# Designing a minibinder against a Peptidase A2 domain

A methionine on a helix, next to an alanine and near a strand, marks this site on a Peptidase A2 domain-containing protein from unclassified Candidatus Omnitrophota. The binder is an 84-residue miniprotein.

Target sequence, possibly one domain of the protein: MNKFNLDADKGIILCKAKLTNKKSSVILKLAVDTGASATMVSIEAAMAIGINPSRSIHSVEVSTASGMILAPIIKIPSFKCFGVEVKNLQVFCHTLPPQSPVEGLLGLNFLKDAKVIIDFSRNIIEIPHKIWGRSVYF

Starting binder: MKKVKITDIKIGKNEIIIEATYGDKSYIIEAIQDEDDDDIYTFILFDKDTGEILVIINFDLDNNKKKVLKEAKRLLRNIITMLQ

Predicted starting complex, target first:
């Protein structure tokens, strides 16, 4: 279970995701973005675990807060975030500066089946477990 | 066909520095163990001649220095050709 805080000065909800392909695992800092229709990771992150987005023949339009982009899609064999693993999660790839504060966006295709509680007054995000009365903090 | 050639490896207490070439370009990978999580290594790839940081990637390596060298080789193969 990862702990995540809002950065009040920057207004960015950060989380950590673990992406695994075969023997390679990387840890990414993602912005939680309910305005993004899909999860996006940097091309560098995909390449680091041996997935080449340029081999994808599929691209989709991705709606972001800043507009529409066309990005190649890939599948991440194991995508873990908020204590939840999603197998073969489809993500979109885009280039980000190396010193960017985030390496991608956690979008609705990951979040769609979850109850996500954003408590700005307590500076936390909570995803309730199916077990009654228990909360997962990040 | 060009290929990545490792030309130097320096192993320190909490860091490993690897130099490599690809064609006429030279690169340095610095792998630094995270201060708070011994399993995590931050890899910084930069252009040796300009000092420009090209890639920063965090790998989960289970606090295993043998994996650091293996992952450095994989990163070089997977990333440097993309940067061309």
């Amino acid at each position: 279970m990862n702990k995540f805080n809002l950065d009040a000065d920057k207004g960015i909800i950060l989380c950590k995701a673990k992406l695994t392909n075969k023997k390679s695992s990387v840890i990414l800092k993602l912005a939680v973005d309910t305005g993004a229709s899909a999860t996006m990771v940097s091309i560098e992150a995909a390449m680091a675990i041996g997935i080449n987005p340029s081999r994808s023949i599929h691209s989709v339009e991705v709606s972001t807060a800043s507009g529409m982009i066309l990005a190649p899609i890939i599948k991440i064999p194991s995508f873990k975030c908020f204590g939840v693993e999603v197998k073969n999660l489809q993500v979109f790839c885009h280039t980000l500066p190396p010193q960017s504060p985030v390496e991608g966006l956690l979008g609705l295709n990951f979040l769609k089946d979850a109850k996500v509680i954003i408590d700005f007054s307590r500076n936390i995000i909570e995803i309730p477990h199916k077990i009654w009365g228990r909360s997962v903090y990040f | 066909m060009k290929k990545v050639k490792i030309t130097d490896i320096k192993i320190g207490k909490n860091e490993i520095i690897i130099e490599a070439t690809y064609g006429d370009k030279s690169y340095i990978i610095e792998a630094i163990q995270d201060e708070d999580d011994d399993d995590i290594y931050t890899f910084i790839l930069f252009d040796k001649d300009t000092g420009e940081i090209l890639v920063i990637i965090n790998f989960d390596l289970d606090n295993n220095k043998k994996k650091v060298l293996k992952e450095a080789k994989r990163l070089l193969r997977n990333i440097i050709t993309m940067l061309q």

All structures here are computed, and every verdict on binding is a prediction from the scoring of those modelled interfaces. Each mutant is made from and compared with the incumbent, the best design so far.

## The binder's fifth strand and the helix beside it

Q: Binder I56, on the fifth strand, only grazes target P98, Q99 and E103. What does I56F do?

A: It ranks worse, and no reliable pose emerges. Such faint contacts do not explain why.

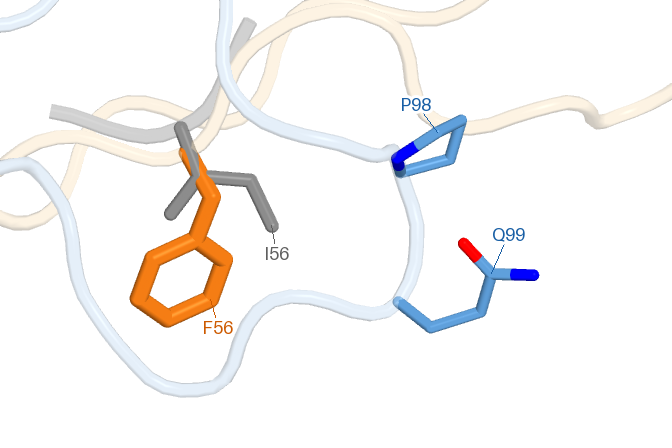
I56F near target P98 and Q99, with the old side chain gray, the new one orange and target residues blue. Only one of the repeated predictions is pictured each time, with dashes for its possible hydrogen bonds; a bond that most other predictions lack is treated as absent in the text.

Q: Binder V55 rests against E44 on the target helix. How does V55W fare?

A: It ranks better and becomes the incumbent. W55 covers target M47 as well as E44, probably because the broad ring reaches nonpolar surface that valine cannot. Elsewhere, binder M82 gains target N52, while binder I57 leaves V26.

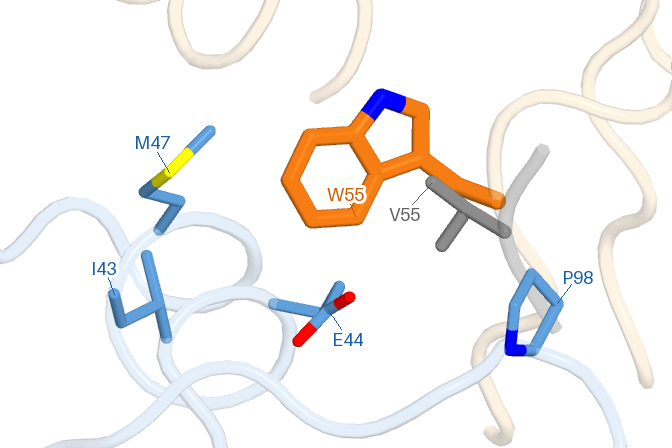
V55W beside target I43, E44, M47 and P98.

Q: Binder W55 covers target E44 and M47, and F59 lies against V26 and A48. What about W55V/F59A?

A: This mutant is far inferior by the score and cannot be placed confidently. The starting design had a pose with V55, so losing the hydrophobic bulk of F59 probably contributes.

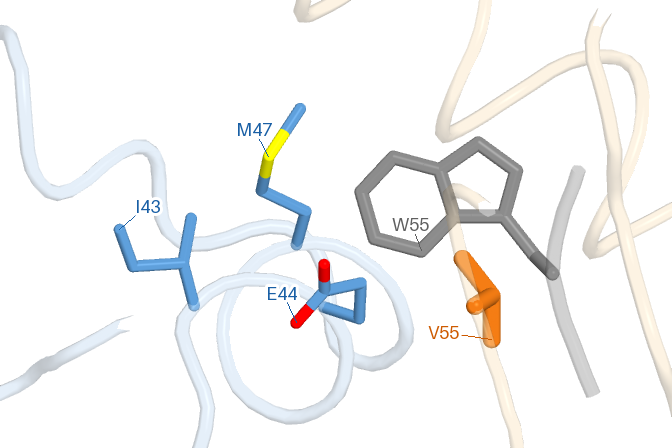
W55V beside target I43, E44 and M47.

Q: Binder I57 touches target A48, and N58 pairs backbone to backbone with I27. How does I57Y/N58W compare?

A: It ranks far worse, without a dependable pose. Either ring might crowd the strand pairing.

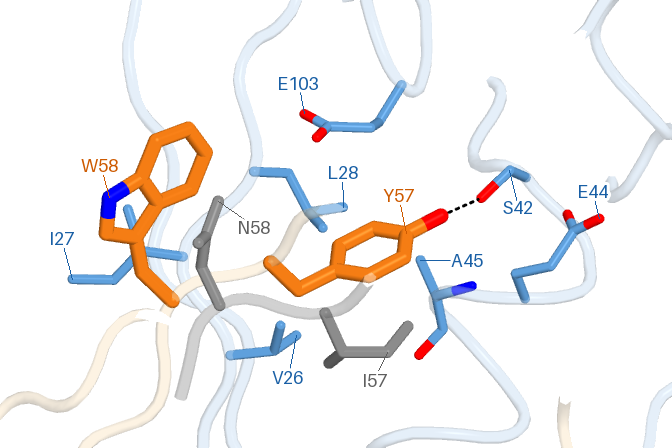
I57Y/N58W among target V26, I27, L28, E44 and A45.

Q: With binder N58 bonded to target I27 and F59 against V26 and A48, what follows from N58A/F59N?

A: The ranking is far worse and the pose uncertain. Alanine can still make backbone bonds, so a polar residue on the greasy patch is the likelier culprit, though it is not tested alone.

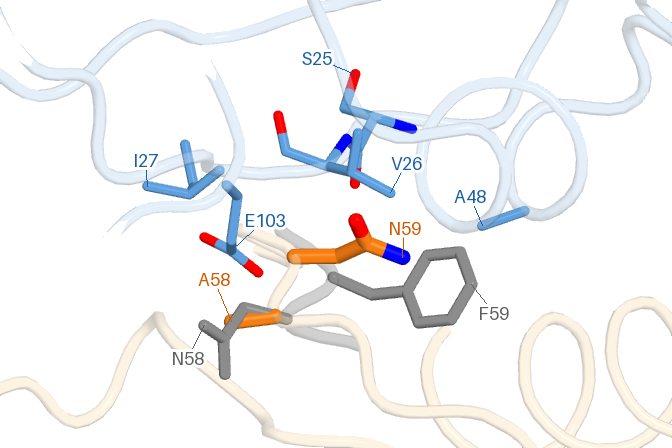
N58A/F59N laid onto the earlier pose, near target V26, I27 and A48.

Q: Binder I57 meets target A48, while R74, on the binder's helix, hydrogen-bonds to S24. What comes of I57W/R74D?

A: The pair proves far inferior by the score, with no convincing placement. Tryptophan may be too bulky, or aspartate too short to reach S24.

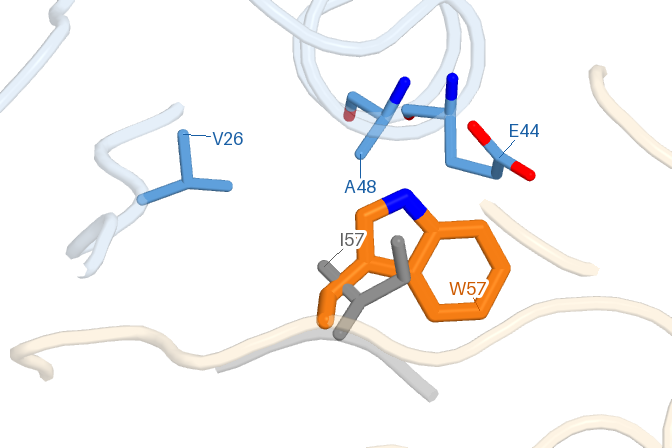
I57W laid onto the earlier pose, near target V26, E44 and A48.

## The target's strand edge and helix face

Q: Binder D60 touches target I27, forms a salt bridge with K18 and pairs with the S25 backbone; M82 contacts M47, I51 and N52. What does D60Y/M82I do?

A: It ranks far better and takes over as incumbent. The pose shifts: Y60 lies across target K16, I27, L28 and K29 and takes over the I27 backbone bond from binder N58. I82 meets target M47, G50 and N52.

Binder W55 adds a hydrogen bond to the E44 backbone and contact with A48, while I57 trades A48 for A45. A ring lying along isoleucine and lysine side chains may outweigh the lost salt bridge, but neither mutation can be credited alone.

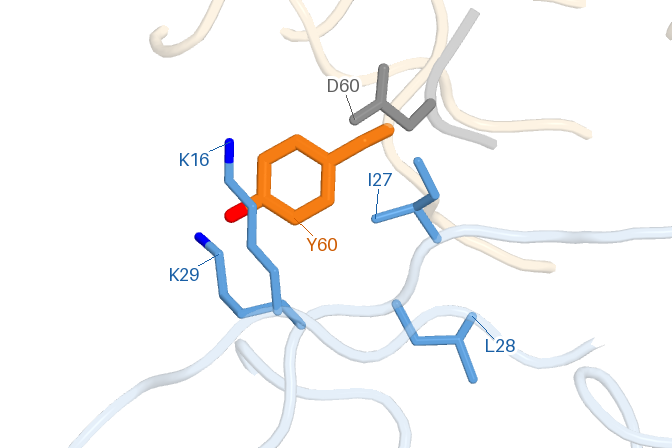
D60Y with the old binder laid onto the new pose, beside target K16, I27, L28 and K29.

Q: Binder I57 now nestles against target E44, A45 and E103, and L83 against M47. How does I57T/L83Y fare?

A: Far worse is its ranking, and the model cannot settle on a pose. Both mutations put a hydroxyl where an aliphatic side chain was packed, and either could be responsible.

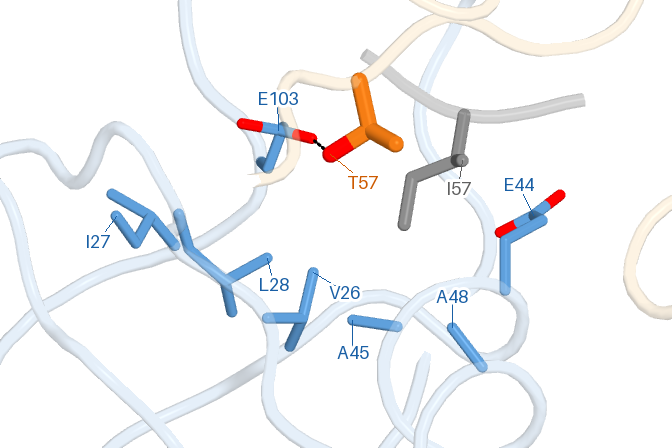
I57T among target L28, E44, A45 and E103.

Q: Binder R74 hydrogen-bonds to target S24 and the A48 backbone. What happens with R74Y?

A: It ranks far worse and yields no trustworthy pose. A rigid ring probably cannot link both partners as the long, flexible arginine does.

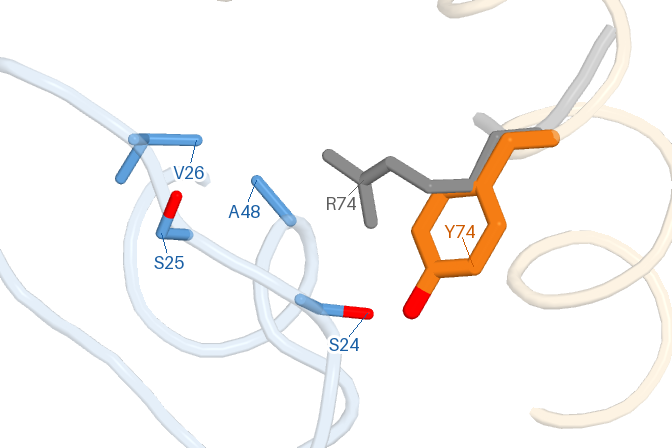
R74Y laid onto the earlier pose, near target S24 and A48.

Q: Binder W55 covers target E44, M47 and A48 and bonds to the E44 backbone. What is the effect of W55M?

A: By the score, it is far inferior. M55 still touches E44 and M47 but loses A48 and the hydrogen bond, and binder R74 exchanges its usual bonds for one to the target's K23 backbone. Tryptophan's breadth and ring NH both seem useful.

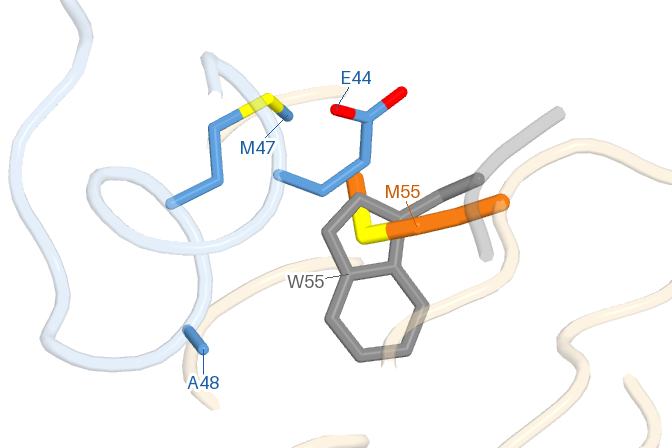
W55M beside target E44, M47 and A48.

Q: Binder Y60 spans target K16 and I27 through K29, and L83 touches M47. Where does Y60W/L83Q rank?

A: It ranks far worse, with its placement in doubt. The larger ring may fit poorly, or polar glutamine may be a poor partner for M47.

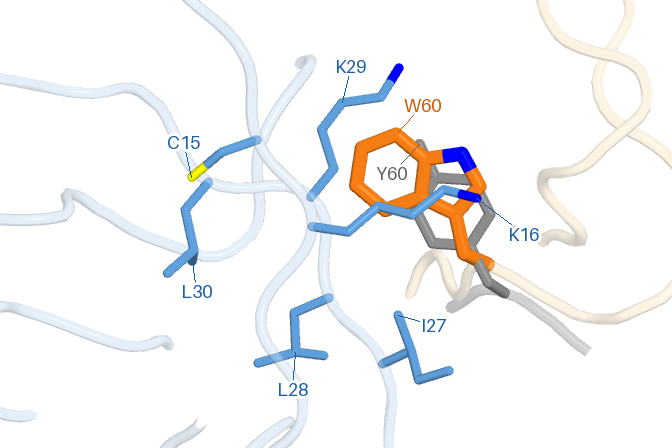
Y60W beside target K16, I27, L28 and K29.

Q: Binder I56 brushes target E44, and F59 sits on V26. What does I56E/F59W bring?

A: The result is far inferior by the score. Yet E56 still brushes E44, and W59 adds A48 to V26, so the contacts offer little explanation. Repulsion between the glutamates is one possibility.

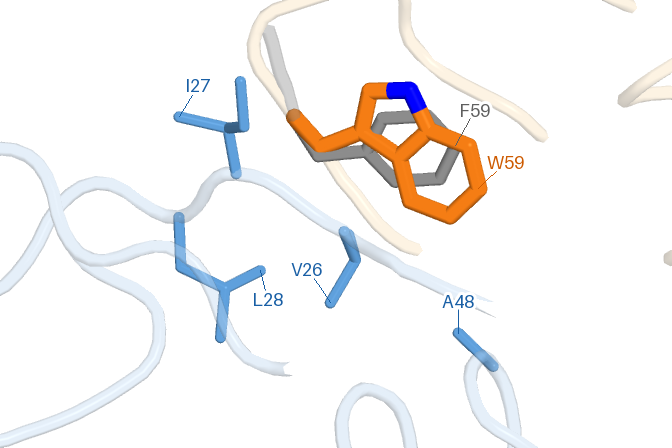
F59W near target V26, I27, L28 and A48.

Q: Binder I57 is tucked against target E44, A45 and E103. What about I57N?

A: This mutant ranks far worse and lacks a credible pose. Asparagine is similar in size but polar, which suggests that the spot needs nonpolar packing.

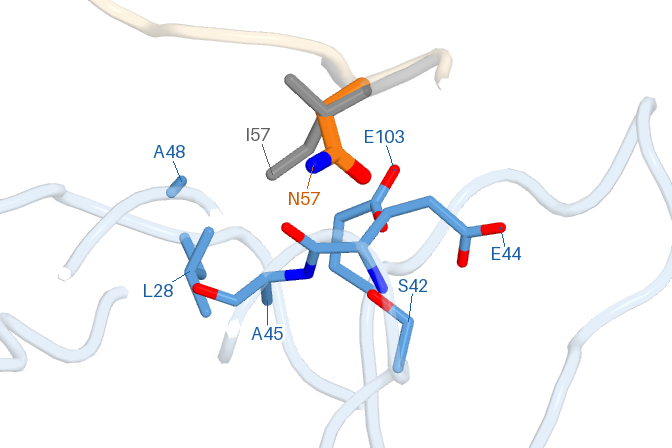
I57N laid onto the earlier pose, near target E44, A45 and E103.

## The flanks and centre of the interface

Q: Binder I40, on the fourth strand, skims target K29, and L75, on the helix, rests on A48. How does I40E/L75V compare?

A: It is far inferior by the score, and no firm pose appears. Valine may fall short of A48, or glutamate may disturb the binder's own sheet.

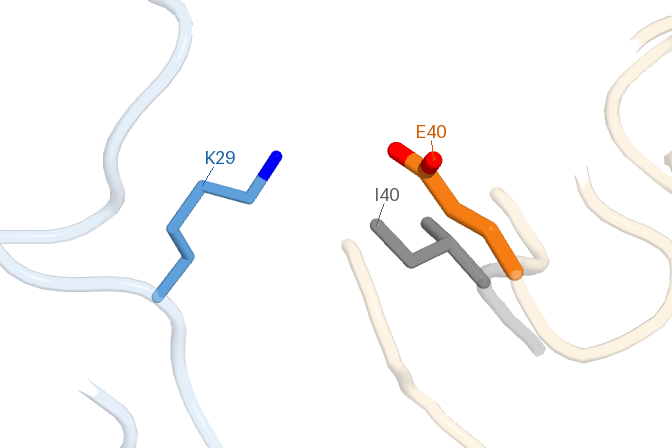
I40E laid onto the earlier pose, near target K29.

Q: Binder Y60 lies along the target strand around I27, and R74 links S24 with A48. What results from Y60W/R74A?

A: The pair ranks far worse. W60 keeps the tyrosine's contacts, whereas A74 has no lasting partner, and binder N78 bonds to target S24 and A48 instead. Together with R74Y, this suggests that losing arginine is costly, though W60 may share the blame.

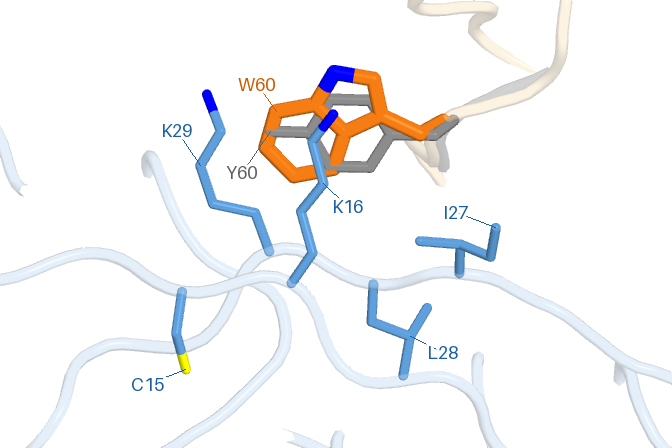
Y60W beside target K16, I27, L28 and K29.

Q: Binder I57 contacts target E44, A45 and E103, while E71 hardly reaches S25. What does I57L/E71R do?

A: It too ranks far worse. R71 gains hydrogen bonds to S25, but L57 loses E103, as does the backbone of binder N58, and R74 releases A48. Leucine's different branching or a second arginine close to R74 could be unsettling the fit.

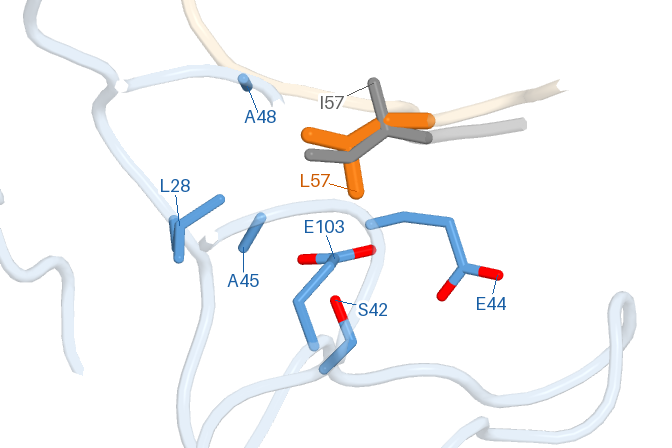
I57L among target L28, E44, A45 and E103.

Q: Binder I56 lightly touches target E44, and F59 leans on V26. How does I56K/F59M fare?

A: It is superior by the score and becomes the incumbent. K56 only grazes E44 and P98, M59 keeps V26, and binder I57 trades E44 for L28. Lysine may complement the nearby acidic residues, or flexible methionine may let the strand settle; the mutations are not tested separately.

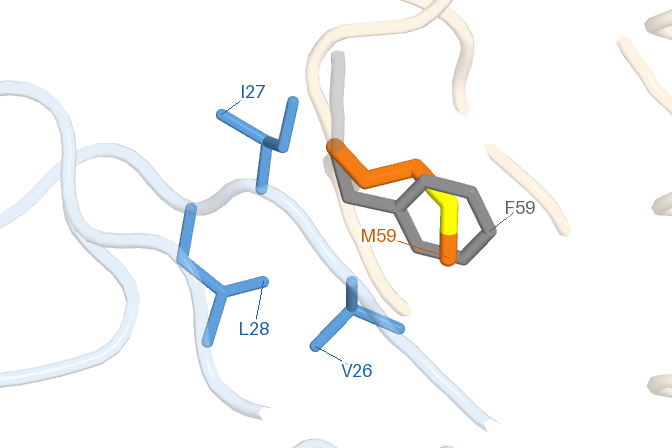
F59M beside target V26, I27 and L28.

## The whole interface

The best design carries V55W, I56K, F59M, D60Y and M82I. It ranks far better than the start, and its interface is predicted with confidence.

Final binder: MKKVKITDIKIGKNEIIIEATYGDKSYIIEAIQDEDDDDIYTFILFDKDTGEILWKINMYLDNNKKKVLKEAKRLLRNIITILQ

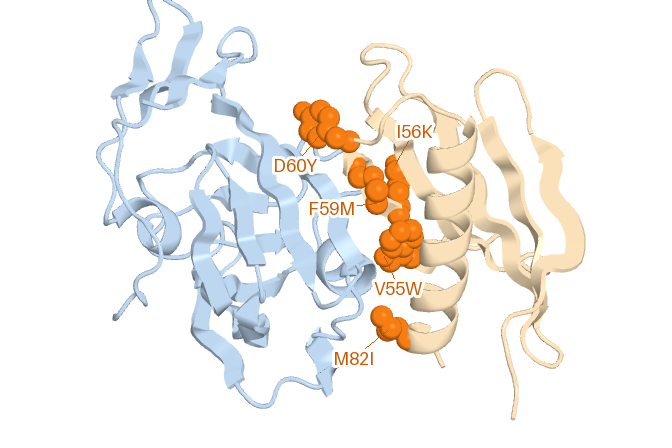
The final complex, with the target pale blue, the binder pale orange and side chains that differ from the start as orange spheres.

The predictions favor a binder strand that pairs with the backbone of target I27, with tyrosine at binder position 60 lying over K16 through to the neighbouring strand's I27, L28 and K29. On the same binder strand, they favor tryptophan at 55 over target E44, M47 and A48, isoleucine at 57 against L28, A45 and E103, and a sizeable, nonpolar residue such as methionine at 59 on V26. Lysine suits 56, at least alongside M59.

On the binder's helix, the models favor arginine at 74, bridging target S24 and A48, with aliphatic L75 on A48 and I79, I82 and L83 around M47.

They disfavor polar residues at binder position 57, smaller ones at 55, phenylalanine at 56 and replacing R74. On the weaker evidence of paired mutations, they also argue against rings at 57, small or polar residues at 59, and polar ones at 83.